Scientist: An arginine sits among tyrosines on a helical face of our target, a DUF4296 domain-containing protein from Flavobacterium.

The target sequence is: MKKIFAFVVLFFAFTMNSFAQQEEVREEIALLAKSDAKEITEYLELGDTELSDFYRLFYYKHDELSKSTNEERKAVISKSVKASIEASITPDKLKKLNTNPKLFKKLTH

The starting binder, a nanobody numbered sequentially along its chain, is: QVQLVESVGGLVQPGDSLRLSCAASGPTFSKLDFAWFRQVPGKEREFVSHILPAGFAFYADSVEGRFTISRDSAKRTVYLQMNTLAPEDTAAYYCAASSEFVYSIRDPDDFDSWGQGTLVTVSS

How do they meet?

Colleague: Every structure and binding outcome here is a computed prediction, with nothing measured. That arginine, target Arg56, forms a salt bridge with Asp33 in the binder's CDR1 loop. CDR2 lies against target Asp53, Leu57 and Tyr60, while CDR3 reaches Arg26, Tyr59 and Lys67.

Scientist: Is the Y103D candidate a better binder than its parent, the best design so far?

Colleague: No, it is predicted to be poorer. In CDR3, Tyr103 rests against target Arg26, and aspartate forms a salt bridge there instead. The charge pair may not repay the lost aromatic surface.

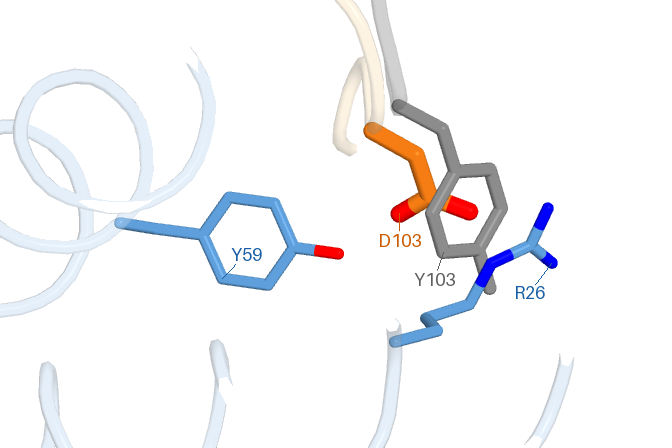
Y103D beside target Arg26 and Tyr59, with the old side chain gray, the new one orange and target residues blue. Dashes in these pictures mark polar contacts in a single prediction; only those that persist from model to model count as bonds in the text.

Scientist: Should A54S/Y103L/S104D be avoided?

Colleague: No, it boosts predicted binding and becomes the parent. The pose shifts, and Ser54 in CDR2 hydrogen-bonds to target Asp53, which alanine only touched. Leu103 leaves target Arg26 for Tyr55, Arg56 and Tyr59, whose rings and carbon chains suit leucine. Position 104 trades a hydrogen bond to target Lys67 for contact with Tyr59, near the like-charged Asp63. No single mutation can take the credit.

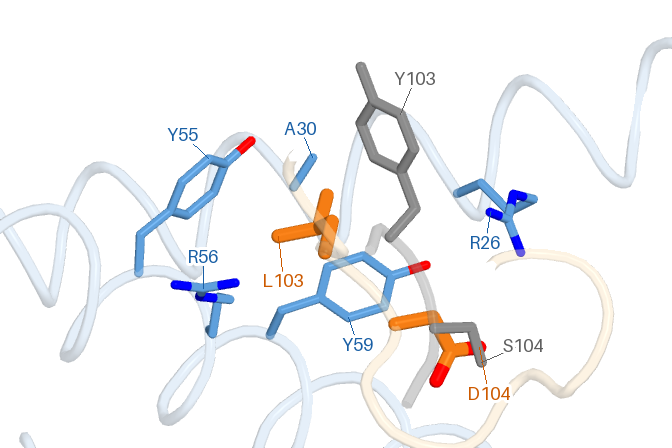
Y103L/S104D near target Arg26, Tyr55, Arg56 and Tyr59, with the old binder laid onto the new pose.

Scientist: Does L52M/A57T/D104S make it a weaker binder?

Colleague: Yes, far weaker in the prediction. In CDR2, Met52 keeps leucine's contact with target Arg56 but loses Asp53, and Thr57 only grazes target Ser80 and Ser84. Ser104 lets go of target Tyr59, and binder Ser54 loses its hydrogen bond. A looser hold around Asp53 may contribute.

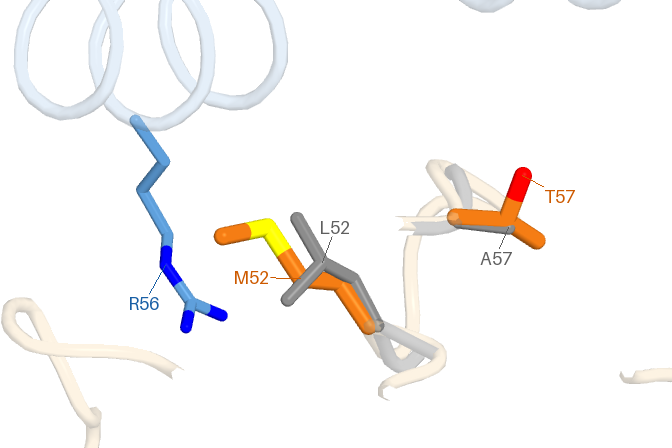
L52M/A57T with target Arg56, the old binder laid onto the new pose.

Scientist: Does T28D/I105V/D110E make it a better binder?

Colleague: Yes, it is predicted to, and this becomes the parent. Val105 in CDR3 touches target Arg56 as isoleucine did. Positions 28 in CDR1 and 110 in CDR3 have no lasting target contact before or after, so the contacts do not explain the gain.

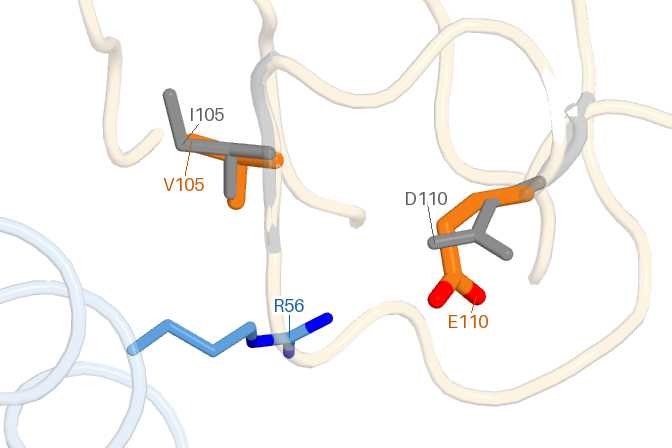
I105V/D110E with target Arg56.

Scientist: Is the D33E/F56I/F101L version better than the parent?

Colleague: No, it is predicted to be far poorer, with no reliable pose. In the parent, Asp33 pairs with target Arg56, Phe56 in CDR2 covers target Asp53, Leu57, Ser84 and Ser88, and Phe101 in CDR3 meets target Tyr55 and Arg56. Lengthening the acid while removing both rings may spoil that fit.

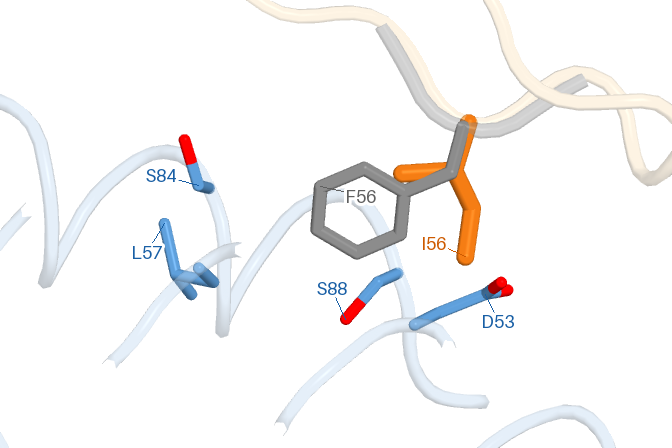
F56I among target Asp53, Leu57, Ser84 and Ser88, with the candidate laid onto the parent's pose.

Scientist: Should we avoid L52I/F101E/L103P?

Colleague: Yes, predicted binding drops sharply, and the binder cannot be placed with confidence. The parent's Leu52, Phe101 and Leu103 all lie against target Arg56. Isoleucine branches nearer the backbone, glutamate puts charge where a ring was, and proline constrains the loop; any of these could disturb the packing.

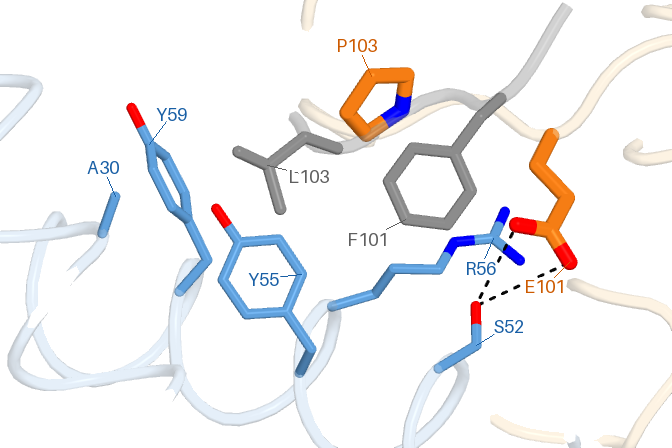
F101E/L103P near target Ser52, Tyr55, Arg56 and Tyr59.

Scientist: Does S54G/F58I/L103K weaken binding?

Colleague: Yes, the modelled loss is large. Gly54 has no hydroxyl to offer target Asp53. Position 58 in CDR2 moves from target Arg56 and Leu57 to Tyr60, and Lys103 retains only target Tyr59. The pose shifts and binder Val102 loses its backbone hydrogen bond to Arg56, suggesting a poorer fit around the arginine.

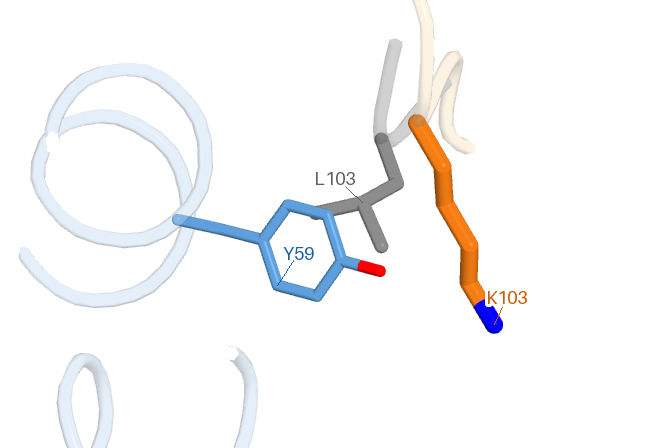
L103K beside target Tyr59, with the old binder laid onto the new pose.

Scientist: Does L52M/S54N/L103P improve the binder?

Colleague: No, it is predicted to be far worse. Met52 loses target Asp53, and Asn54 touches that acid without serine's hydrogen bond. Pro103 keeps target Tyr59 but exchanges Tyr55 and Arg56 for Arg26. Again the pose moves and binder Val102 loses its backbone bond, so the cause may be shared.

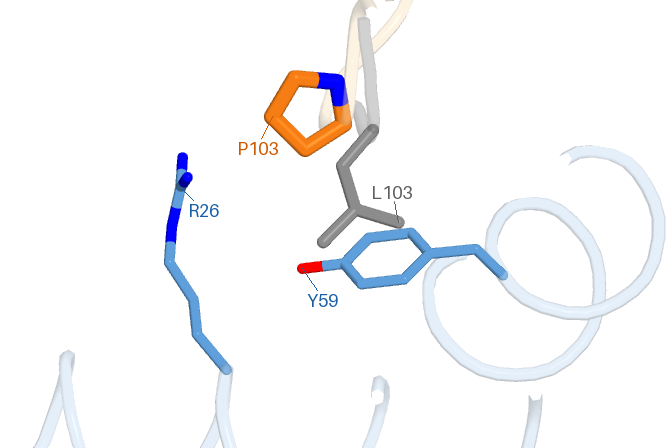
L103P near target Arg26 and Tyr59, with the old binder laid onto the new pose.

Scientist: Is the L52T candidate a better binder than the parent?

Colleague: Yes, it is the better binder by prediction, and becomes the parent. Thr52 keeps leucine's contacts with target Asp53 and Arg56 and adds a hydrogen bond to Asp53. Binder Phe101 also reaches target Ser52. Threonine probably suits this spot because it can pack while offering the acid a hydroxyl.

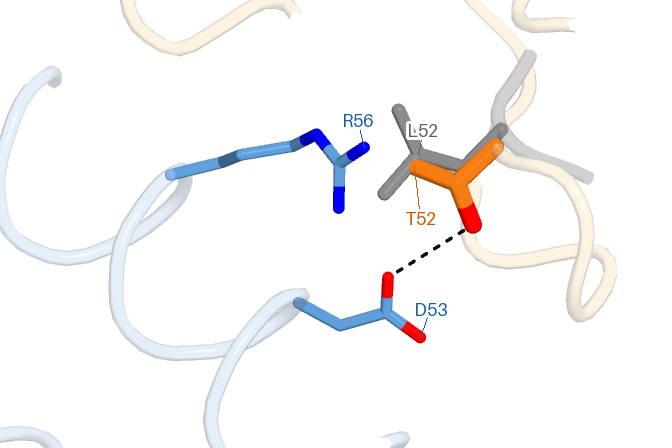
L52T beside target Asp53 and Arg56.

Scientist: Should D104S be avoided?

Colleague: Yes, computed binding drops. Asp104 lies against target Tyr59, which serine only brushes. Removing a negative charge near target Asp63 looks attractive, yet binder Arg106 loses its salt bridge to that residue. Asp104 may help position the loop.

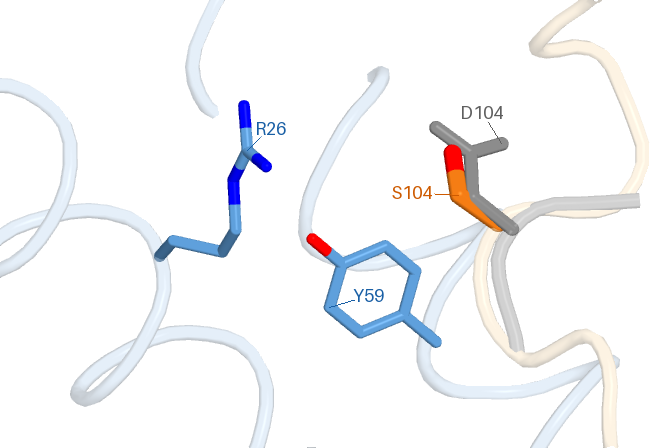
D104S with target Arg26 and Tyr59.

Scientist: Does F101V make the binder weaker?

Colleague: Yes, it is expected to be much weaker. Phe101 spans target Ser52, Tyr55 and Arg56, whereas valine scarcely reaches Arg56. Binder Thr52 also loses its packing against target Asp53. This lone mutation suggests that the position needs reach and surface as well as hydrophobicity.

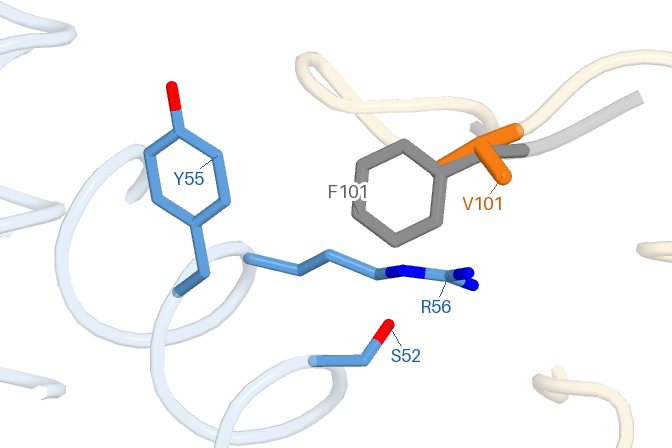
F101V near target Ser52, Tyr55 and Arg56.

Scientist: Does T52F/V102P/L103R make a better binder?

Colleague: No, a far worse one is predicted, without a dependable pose. Phenylalanine lacks the hydroxyl that Thr52 offers target Asp53. Proline may distort CDR3 where Val102's backbone bonds to target Arg56, and arginine brings charge where Leu103 meets target Tyr55 and Tyr59.

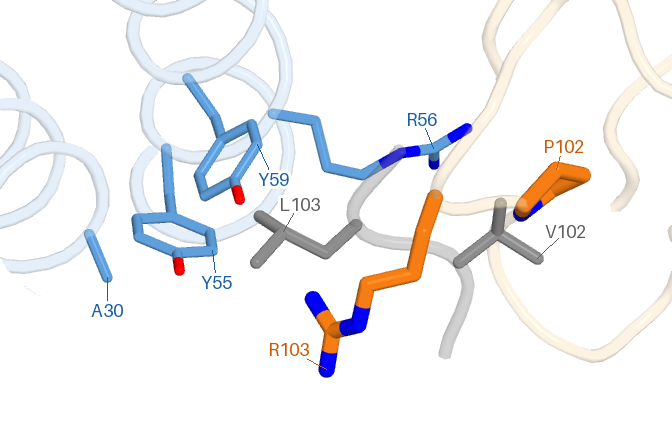
V102P/L103R near target Tyr55, Arg56 and Tyr59.

Scientist: Is the D33A/T52L/V102Y version better than the parent?

Colleague: No, its predicted binding is far poorer, and its placement is uncertain. Ala33 cannot form the salt bridge to target Arg56, and Leu52 undoes the threonine gain. Tyr102 could in principle keep valine's backbone bond, but its bulk may crowd the loop.

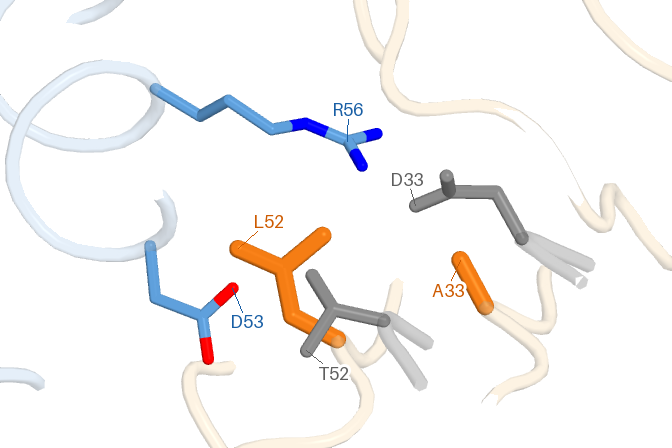
D33A/T52L beside target Asp53 and Arg56.

Scientist: Is L103I one to avoid?

Colleague: Yes, modelled binding falls. Both side chains lie against target Tyr55 and Tyr59, so the contacts do not account for it. Isoleucine's branching may fit less comfortably.

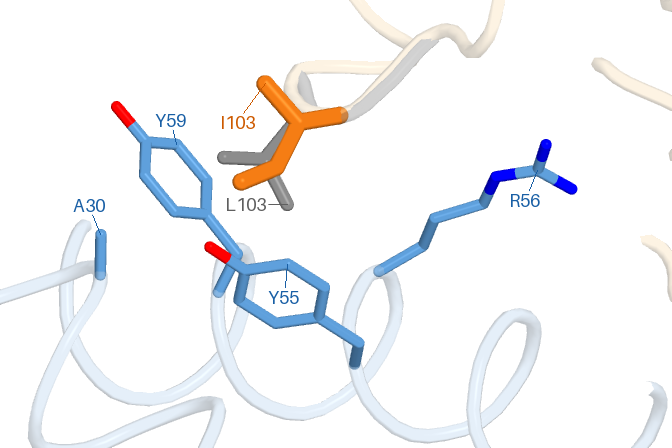
L103I near target Ala30, Tyr55, Arg56 and Tyr59.

Scientist: Does V102P/L103G/V105A weaken the binder?

Colleague: Yes, greatly in the prediction, and no trustworthy pose emerges. Glycine removes the side chain that meets target Tyr55 and Tyr59, while alanine shortens one touching target Arg56. With proline at the backbone bond to Arg56, CDR3 may lose both shape and packing.

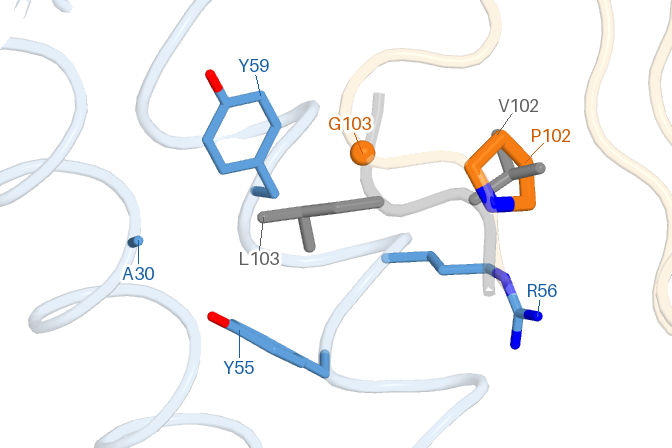
V102P/L103G near target Tyr55, Arg56 and Tyr59, with the candidate laid onto the parent's pose.

Scientist: Does F58P improve binding?

Colleague: No, predicted binding is far worse. Phe58 rests on target Arg56 and Leu57, while proline makes no stable contact. Binder Thr52 and Phe56 also lose packing against target Asp53 and Ser88, respectively. Both the missing ring and a disturbed CDR2 backbone could matter.

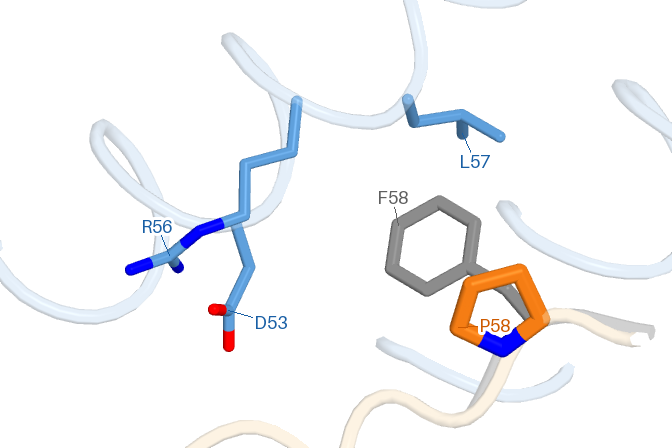
F58P near target Asp53, Arg56 and Leu57.

Scientist: Is the D33L/F58M/V105A candidate better than the parent?

Colleague: No, it is predicted to be poorer. Leu33 touches target Arg56 but cannot pair with its charge. Met58 keeps target Leu57 and trades Arg56 for Tyr60. Binder Ala105, Thr52 and Phe101 all lose contact with Arg56, which probably leaves it less well enclosed.

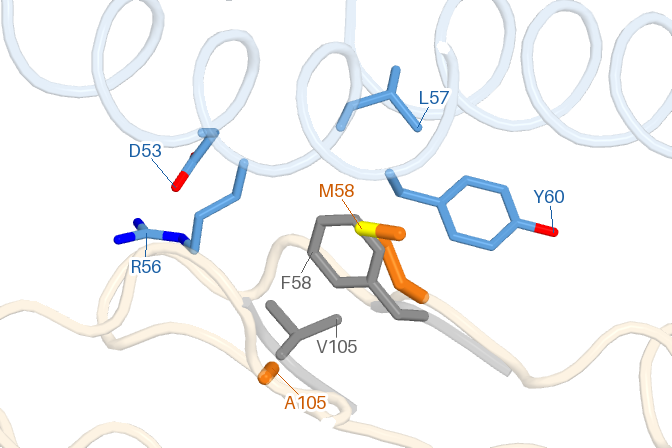
F58M/V105A near target Asp53, Arg56, Leu57 and Tyr60.

Scientist: Which design is best overall?

Colleague: The one carrying T28D/L52T/A54S/Y103L/S104D/I105V/D110E. It is predicted to bind far better than the start, with a confidently modelled interface.

Its sequence is: QVQLVESVGGLVQPGDSLRLSCAASGPDFSKLDFAWFRQVPGKEREFVSHITPSGFAFYADSVEGRFTISRDSAKRTVYLQMNTLAPEDTAAYYCAASSEFVLDVRDPDEFDSWGQGTLVTVSS

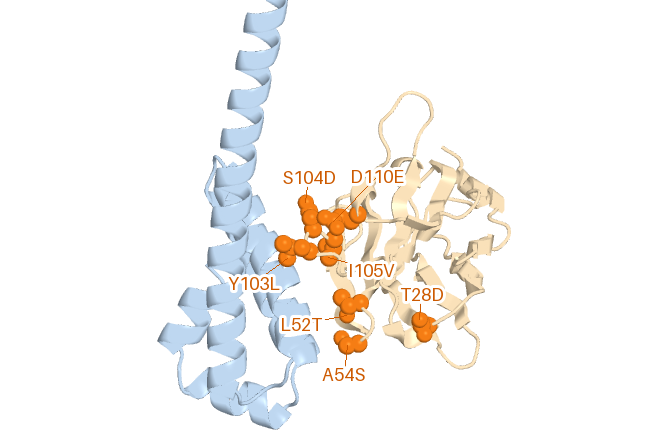
The whole final complex, with the target pale blue, the binder pale orange and side chains that differ from the start as orange spheres.

Scientist: What does this target want from a binder?

Colleague: The predictions favor surrounding target Arg56 with an acid at binder position 33, a backbone hydrogen bond from 102, and packing from Thr52, Phe58, Phe101 and Val105. They favor small hydroxyl side chains at binder 52 and 54 facing target Asp53, though only Thr52 is tested alone. Binder Leu103 suits target Tyr55 and Tyr59, and aspartate beats serine at 104.

Around that centre, binder Phe56 covers target Leu57, Ser84 and Ser88. Binder Arg106 pairs with target Asp63 and Glu64, and framework Asp61 with target Arg73, although neither binder residue is varied.

The predictions argue most directly against valine at binder 101, proline at 58 and isoleucine at 103. Proline at 102 or 103 and replacements for Asp33 also fare badly, but always alongside other mutations. They also caution against giving up packing merely to gain a salt bridge.